Interviewer: What is the target, and where does the binder sit?

Designer: It is a DUF3077 domain-containing protein from Pseudomonas, possibly just one domain of it. An antibody Fv sits on a mostly helical surface with adjoining loops. All structures and outcomes here come from computation, not experiment.

Interviewer: Here is the target: MPQQKTYSPAFDTWVSDFLGVHFRDEGCYDKAVLAAEMLQHSRAVSSSELIEMVRRANAMLALLPGYDHEG

And the starting design: VH: EVQLVQSGAEVKKPGASVKVSCKASGYGDFVPFIHWVRQAPGQGLEWIGGIAPSAGKAKYRQKFQGRVTMTADTSTSTVYMELSSLRSEDTAVYYCARRTLMDIPNVNSLVLNVWGQGTLVTVSS VL: DVQVTQSPSSLSASVGDRVTITCRSSQSLVNSNGKNSLSWYLHKPGKAPQLLIYEASNRASGVPDRFSGSGSGTDFTLTISSLQPEDFATYYCMQTFYRPPTFGQGTKVEIK

Folding the sequences together gives this model.
């Protein structure tokens, strides 16, 4: 059950560095997503890990005040 | 490598709508937050709002709430800004802009270091 | 909205002059990390704006070292130590600590 949660060390470091209590605005979101893409480009994370990183950053953004739903 | 390419100039009458596109290209398939900024003739830069394309979430400056809609097509890496009920004071060059880490790797605050070429929207009767 | 006010609105200068532009915020722009959420942009007609300075004092990559930024809290300065022909443009500060992001009114630097 929990085994599908094993992520690369770079993924775990990224979560710690970018999705903590300092996630306050669009700048934090941009930094998180761009760092994730750089990690995938350097092959430190997989493409499937990048998709999950962006999903987590999106969830953090959605918690910030003032966002409207838009597709 | 990272580029934003906007649609061409538009001429509109008062009361109409305009939809400006901004295609992101370059490194990666994910476009983070895309901001929209305008400059009316003889005026300064004004932030309109922005959208996170992969989240489908947008935020608008209060002044534009109700008249602006930002959408994204992630399959083409394109965002759109639609401004309705146009007035002559909406005549401006409209820019999309974003951040990349290439120039500013350790900054948490919002900065805009990649800009589209601009789209002139002229509203005249 | 948090207002940022630039001065002067315009100035005339010659190549080689030292140019100073100020930006004043109605509220402190220092964030919880001790950084100032203020950036400076250069804008020429027909071209997109260009980032010069971020976090009050850091030059963006590729920006010549004649451009420098200083200040903290509410008062900020952009300095061009020796004006070059390509520096005639309009300059904007932008604060991004408070929502919405806001630009100063701009400072047009013209050839004398």
């Amino acid at each position: 059950m929990p085994q599908q949660k094993t992520y690369s060390p770079a993924f775990d470091t990224w979560v710690s560095d970018f999705l903590g209590v300092h996630f306050r605005d669009e700048g934090c979101y941009d930094k998180a997503v761009l760092a994730a893409e750089m990690l995938q480009h350097s092959r430190a994370v997989s493409s499937s890990e990048l998709i999950e990183m962006v999903r987590r950053a999106n969830a953090m953004l959605a918690l910030l005040p003032g966002y409207d739903h838009e597709g | 490598e990272v580029q934003l390419v906007q649609s061409g100039a538009e001429v509109k009458k008062p009361g109409a709508s305009v939809k400006v596109s901004c295609k992101a290209s370059g490194y990666g398939d994910f476009v983070p937050f895309i901001h929209w900024v305008r400059q009316a003739p003889g005026q300064g830069l004004e932030w309109i709002g922005g959208i996170a394309p992969s989240a489908g979430k947008a935020k608008y400056r209060q002044k534009f709430q109700g008249r602006v809609t930002m959408t994204a097509d992630t399959s083409t890496s394109t965002v759109y800004m639609e401004l309705s009920s146009l007035r002559s004071e909406d005549t401006a060059v409209y820019y999309c802009a974003r951040r990349t880490l290439m120039d500013i790797p350790n900054v948490n605050s919002l900065v805009l270091n990649v800009w589209g070429q601009g789209t002139l929207v002229t509203v005249s009767s | 909205d948090v207002q940022v006010t630039q001065s002067p609105s315009s100035l005339s200068a010659s190549v080689g002059d030292r140019v100073t532009i100020t930006c004043r915020s109605s509220q402190s722009l220092v964030n919880s990390n001790g950084k100032n959420s203020l950036s400076w942009y250069l804008h020429k007609p027909g071209k997109a704006p260009q980032l010069l300075i971020y976090e009050a004092s850091n030059r963006a990559s590729g920006v010549p070292d004649r451009f420098s930024g200083s200040g903290s809290g509410t008062d900020f300065t952009l300095t061009i130590s020796s004006l070059q022909p390509e520096d005639f443009a309009t300059y904007y500060c932008m604060q991004t600590f408070y929502r919405p992001p806001t630009f100063g009114q701009g400072t047009k630097v013209e050839i004398k």

Numbering runs sequentially along each chain. Binder residues are marked VH or VL, and unmarked ones are the target's. What does VL S32N, in CDR-L1, do?

Designer: It is predicted to diminish binding. The serine hydrogen-bonds to Arg24, and the longer asparagine may not fit that geometry, though the variant cannot be placed reliably. Serine stays.

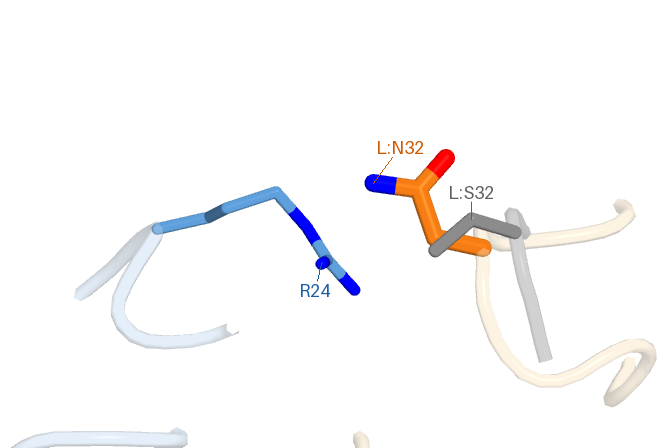
VL S32N on the earlier pose near target Arg24, with the old side chain gray, the new one orange and the target blue. Each close-up shows one of several predicted models, with close polar atoms joined by dashes; some don't hold up in repeat predictions, and the text doesn't count them.

Interviewer: And VH K59Q, in CDR-H2?

Designer: Computed binding goes down, so lysine is kept. It lies against Tyr67. Glutamine is shorter and uncharged, but its pose is too uncertain to say which difference matters.

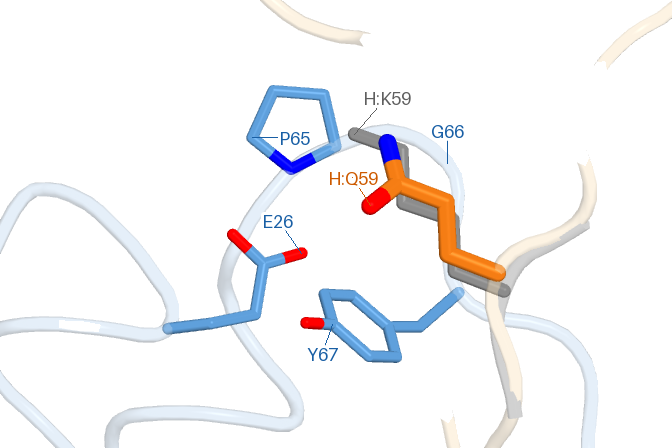
VH K59Q on the earlier pose, near target Glu26 and Tyr67.

Interviewer: What about its neighbour, VH A58T?

Designer: That is a large predicted loss, and alanine stays. It only grazes Tyr67, so its contacts don't explain the drop. A branched threonine might disturb the loop, but there is no dependable pose to check.

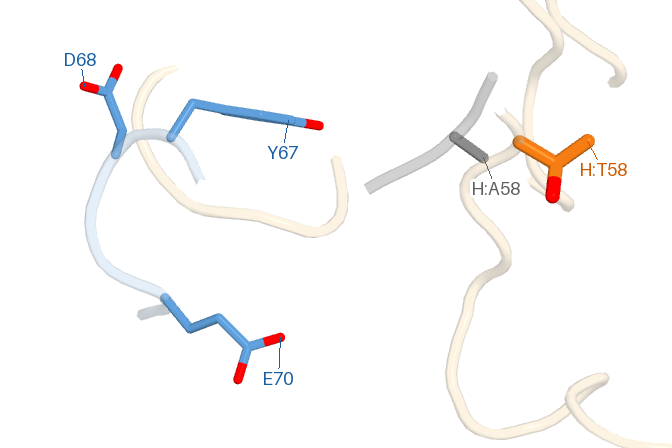
VH A58T with target Tyr67, Asp68 and Glu70.

Interviewer: The next trial pairs VH K59S with VH N106W, in CDR-H3. What happens?

Designer: Predicted binding is about unchanged, and neither is adopted. Serine still touches Tyr67, while tryptophan rests on Phe18 and Lys31, where asparagine only brushed Lys31. However, VH Leu101 loses Lys31 and VL Ser32 loses its bond to Arg24, so gains and losses may cancel.

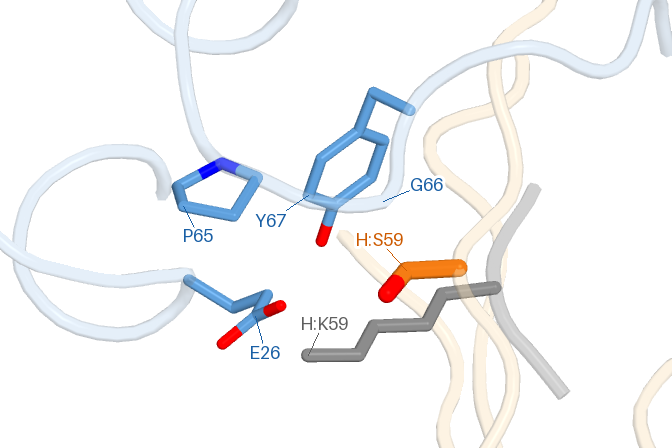
VH K59S with target Glu26, Pro65, Gly66 and Tyr67.

Interviewer: How does VH Y27R, in CDR-H1, fare?

Designer: It is predicted to boost binding and enters the working design. Tyrosine skimmed Glu37, Met38 and His41. Arginine skims only Glu37, and VH Ser54 loses a backbone hydrogen bond to Asn58. The contacts don't explain the gain, although attraction to the negative Glu37 is plausible.

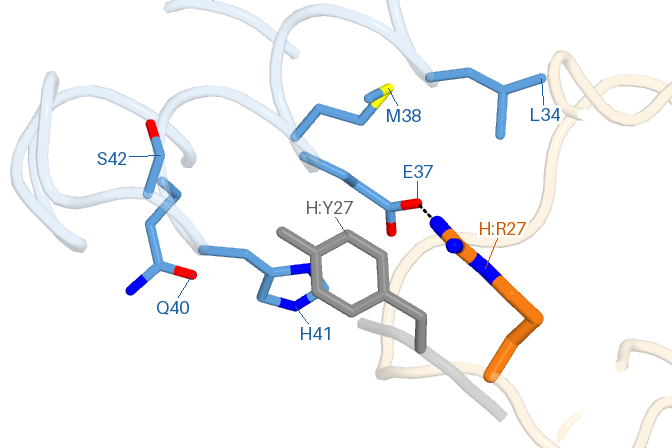
VH Y27R with target Glu37, Met38 and His41.

Interviewer: And VH F30V, in the same loop?

Designer: Computed binding goes down sharply, so phenylalanine remains. Its ring lies against Glu37, Leu50 and Val54. In this design the smaller valine may not reach that largely hydrophobic patch, but its placement is unresolved.

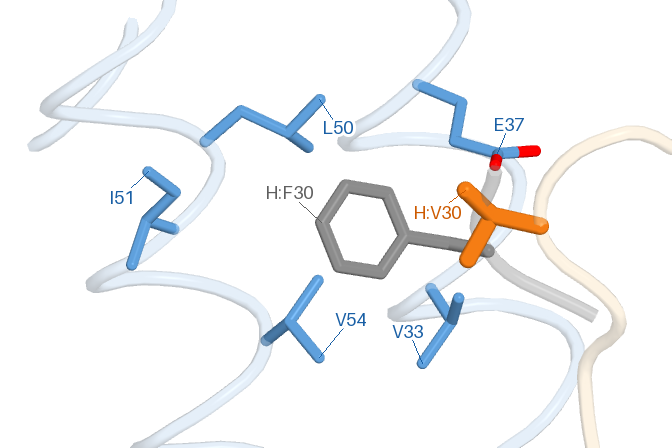
VH F30V on the earlier pose, near target Glu37, Leu50 and Val54.

Interviewer: What of VH S54T in CDR-H2 with VH N108V in CDR-H3?

Designer: That variant is predicted to bind far more weakly and is dropped. The serine hydrogen-bonds to Tyr29 and Asn58; the asparagine bonds to Lys31 and, backbone to backbone, to Cys28. Valine's side chain cannot hydrogen-bond, and threonine adds bulk. With no trustworthy pose, neither can be singled out.

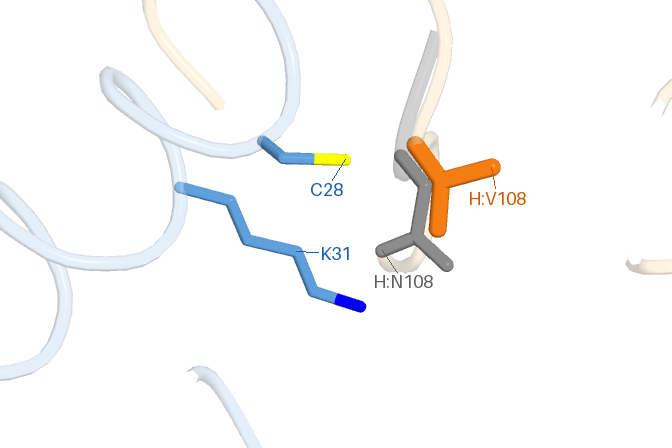
VH N108V on the earlier pose, near target Cys28 and Lys31.

Interviewer: How about VH A58L together with VL R99Y, in CDR-L3?

Designer: The pair brings a large predicted loss and is set aside. The alanine lightly touches Glu70 and Gly71, while the arginine bonds to the Pro65 backbone and leans on Tyr67. The new arrangement is uncertain. Enlarging VH Ala58 is a suspect, given the threonine result.

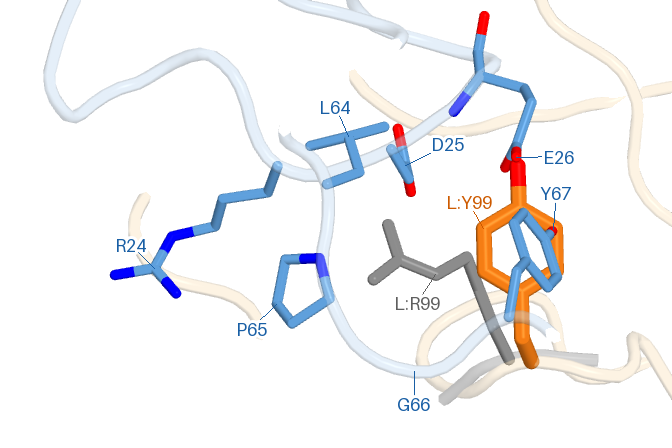
VL R99Y on the earlier pose, near target Pro65 and Tyr67.

Interviewer: What does VH S54L do alone?

Designer: It is predicted to diminish binding, so serine stays. Leucine reaches Val54 and makes a backbone hydrogen bond to Asn58, and VH Phe30 picks up Val33. The hydroxyl's bonds to Tyr29 and Asn58 are gone, though, and extra packing apparently doesn't repay them.

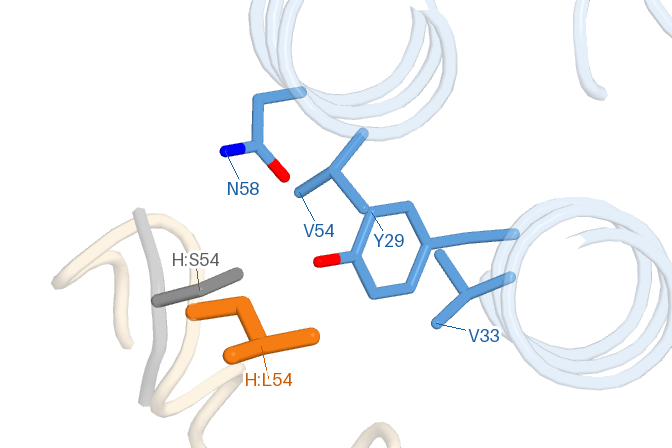
VH S54L with target Tyr29, Val54 and Asn58.

Interviewer: And VH K57L, further along CDR-H2?

Designer: Computed binding goes up, and leucine joins the working design. Lysine contacted Ala62, whereas leucine nestles among Leu61, Ala62, Tyr67 and His69. This fairly nonpolar surface probably suits a hydrophobic side chain. VL Phe97 also gains a backbone hydrogen bond to Arg24.

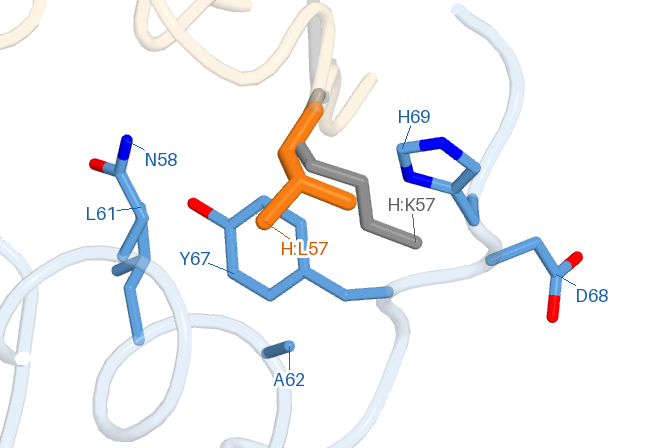
VH K57L with target Leu61, Ala62, Tyr67 and His69.

Interviewer: What comes of combining VH A58T with VL F97Y, in CDR-L3?

Designer: A large predicted loss, and neither is kept. The alanine grazes Gly66 and Tyr67, and the phenylalanine lies against Arg24 besides bonding to it through the backbone. The variant has no clear pose. Threonine was costly alone earlier, so tyrosine need not be responsible.

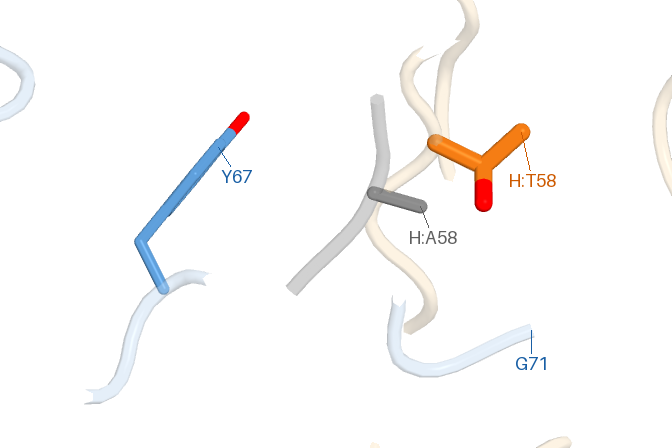
VH A58T with target Tyr67 and Gly71.

Interviewer: And VH F30V with VH N108D?

Designer: This design is predicted to bind more tightly, and both carry forward. By now VH Phe30 has no stable contact, while valine meets Val33, Glu37 and Leu50 and makes a backbone bond to Glu37. Aspartate trades asparagine's bonds to Cys28 and Lys31 for a salt bridge with Lys31. VH Leu110 gains Glu26 and Gly27, and VL Phe97 loses its Arg24 bond. Valine alone was costly earlier, so context seems to matter, but neither mutation can take sole credit.

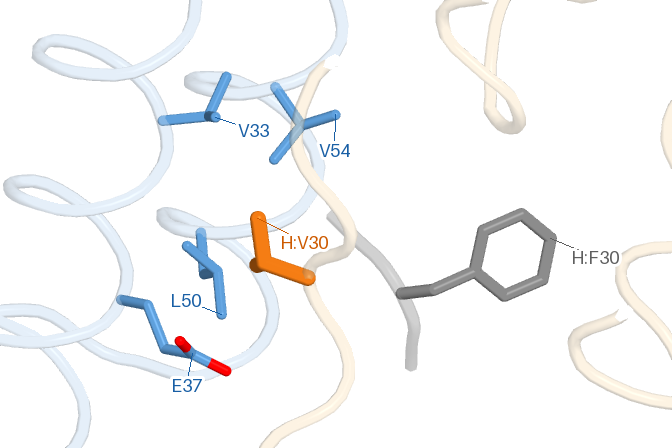
VH F30V near target Val33, Glu37 and Leu50, with the old binder laid onto the new pose.

Interviewer: What about VH P105Q, in CDR-H3, with VL R99Y?

Designer: They give a predicted gain, and both enter the working design. Glutamine brushes Phe18 and Lys31, where proline had no lasting contact. Tyrosine makes no steady contact, giving up arginine's Glu26 salt bridge and its contacts with Asp25, Pro65 and Tyr67. However, VH Lys59 now pairs with Glu26 and bonds to the Pro65 backbone, and VH Ser54 regains a bond to Tyr29. VH Phe33 loses Leu61, and VH Leu110 loses Glu26 and Gly27. The handover to lysine may help, though the mutations' effects cannot be separated.

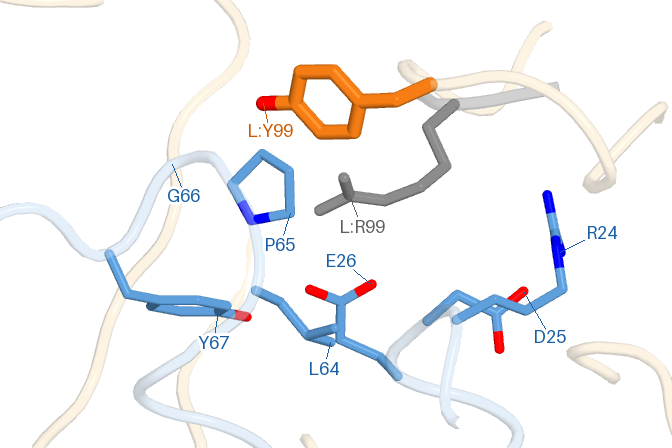
VL R99Y with target Asp25, Glu26, Pro65 and Tyr67.

Interviewer: How does VH L57I compare?

Designer: It is predicted to bind more weakly, so leucine stays. Isoleucine holds Leu61 and Ala62 but misses Tyr67, perhaps because it branches nearer the backbone. VH Phe33 recovers Leu61, but the VL Phe97 bond to Arg24, present again in the working design, is lost.

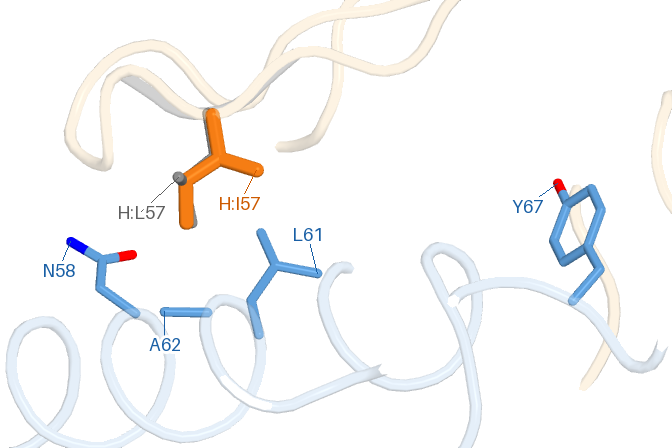
VH L57I with target Leu61, Ala62 and Tyr67.

Interviewer: And VH V30L with VH L57R?

Designer: Computed binding goes down, and both are discarded. Leucine loses valine's hold on Val33, Glu37 and Leu50. Arginine gives up Leu61, but touches Ala62, Tyr67 and His69 and bonds to the Tyr67 backbone. Packing appears elsewhere on His41, Val33 and Asp30, while VH Asp29 loses its backbone bond to Glu37 and VH Lys59 leaves Gly66. Either mutation could be the cause.

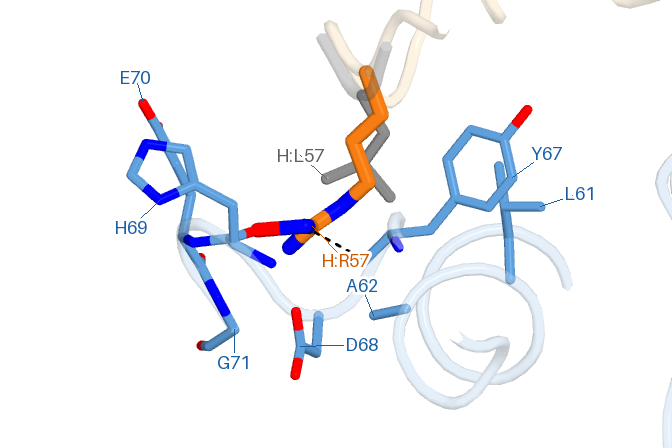
VH L57R with target Leu61, Ala62, Tyr67 and His69.

Interviewer: What does VH R99P, in CDR-H3, do?

Designer: It is predicted to diminish binding, and arginine remains. Proline keeps the Leu34 contact and adds Asp30. VH Phe33 gains Tyr29, Asp30 and Leu61 but leaves Tyr67, and VH Lys59 loses Pro65 and Gly66. The looser hold on that target loop may outweigh the new packing.

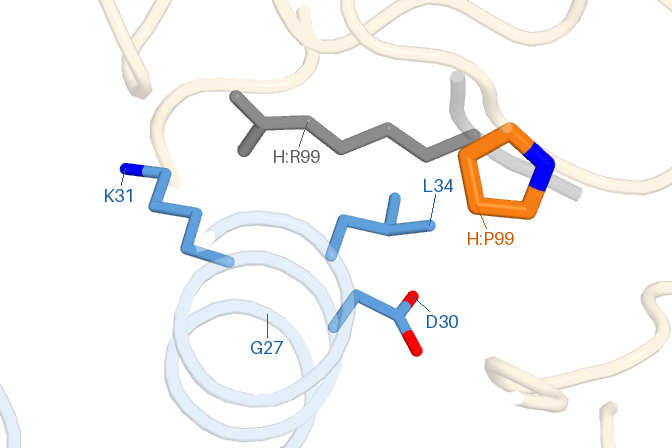
VH R99P with target Asp30, Lys31 and Leu34.

Interviewer: And VH S54R with VH K59V?

Designer: The predicted loss is large, so neither is kept. The mutations remove the hydroxyl that bonds to Tyr29 and Asn58, and the lysine that engages Glu26, Pro65, Gly66 and Tyr67. Arginine may be too bulky, and valine cannot form a salt bridge, but no reliable pose confirms either explanation.

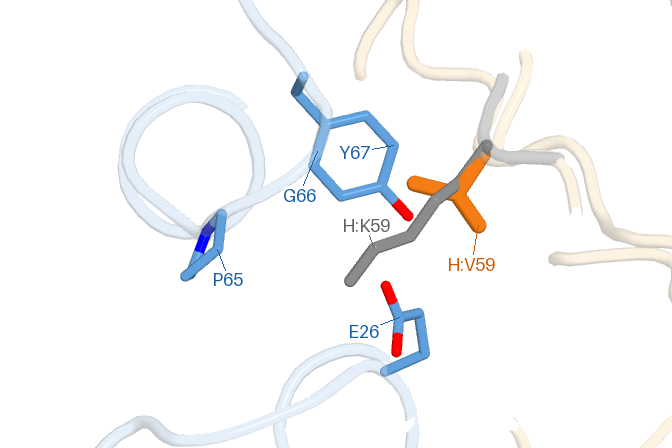
VH K59V on the earlier pose, near target Glu26, Pro65 and Tyr67.

Interviewer: Which design comes out best overall?

Designer: The one carrying VH Y27R, F30V, K57L, P105Q and N108D, plus VL R99Y. It is predicted to bind far more tightly than the start, and its interface is modelled with confidence.

Its sequence is: VH: EVQLVQSGAEVKKPGASVKVSCKASGRGDVVPFIHWVRQAPGQGLEWIGGIAPSAGLAKYRQKFQGRVTMTADTSTSTVYMELSSLRSEDTAVYYCARRTLMDIQNVDSLVLNVWGQGTLVTVSS VL: DVQVTQSPSSLSASVGDRVTITCRSSQSLVNSNGKNSLSWYLHKPGKAPQLLIYEASNRASGVPDRFSGSGSGTDFTLTISSLQPEDFATYYCMQTFYYPPTFGQGTKVEIK

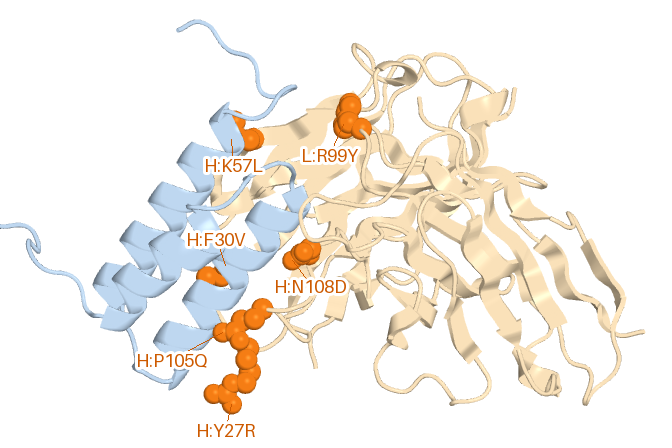
The final complex, with the target pale blue, the binder pale orange and side chains that differ from the start as orange spheres.

Interviewer: So what does this target want from a binder?

Designer: The predictions favor an interface carried mostly by VH, with hydrophobic side chains of the appropriate shape. VH Leu57 covers Leu61, Ala62 and Tyr67, and VH Val30 fits against Val33 and Leu50, though valine is favored only in the later design alongside VH Asp108. VH Phe33 lies against Glu26 and Tyr67, while VH Pro32, Arg99, Leu101 and Ile104 gather around the target's Leu34.

Among polar contacts, they favor a small hydroxyl at VH 54 for Tyr29 and Asn58, an acid at VH 108 for Lys31, a lysine at VH 59 for Glu26, and possibly a positive charge at VH 27 near Glu37. VL contributes Phe97 against the target's Arg24, and serine is preferred to asparagine at VL 32.

They argue against enlarging VH Ala58 or VH Ser54, and against isoleucine at VH 57 or proline at VH 99. Extra packing is no assurance of a predicted gain when it costs existing hydrogen bonds.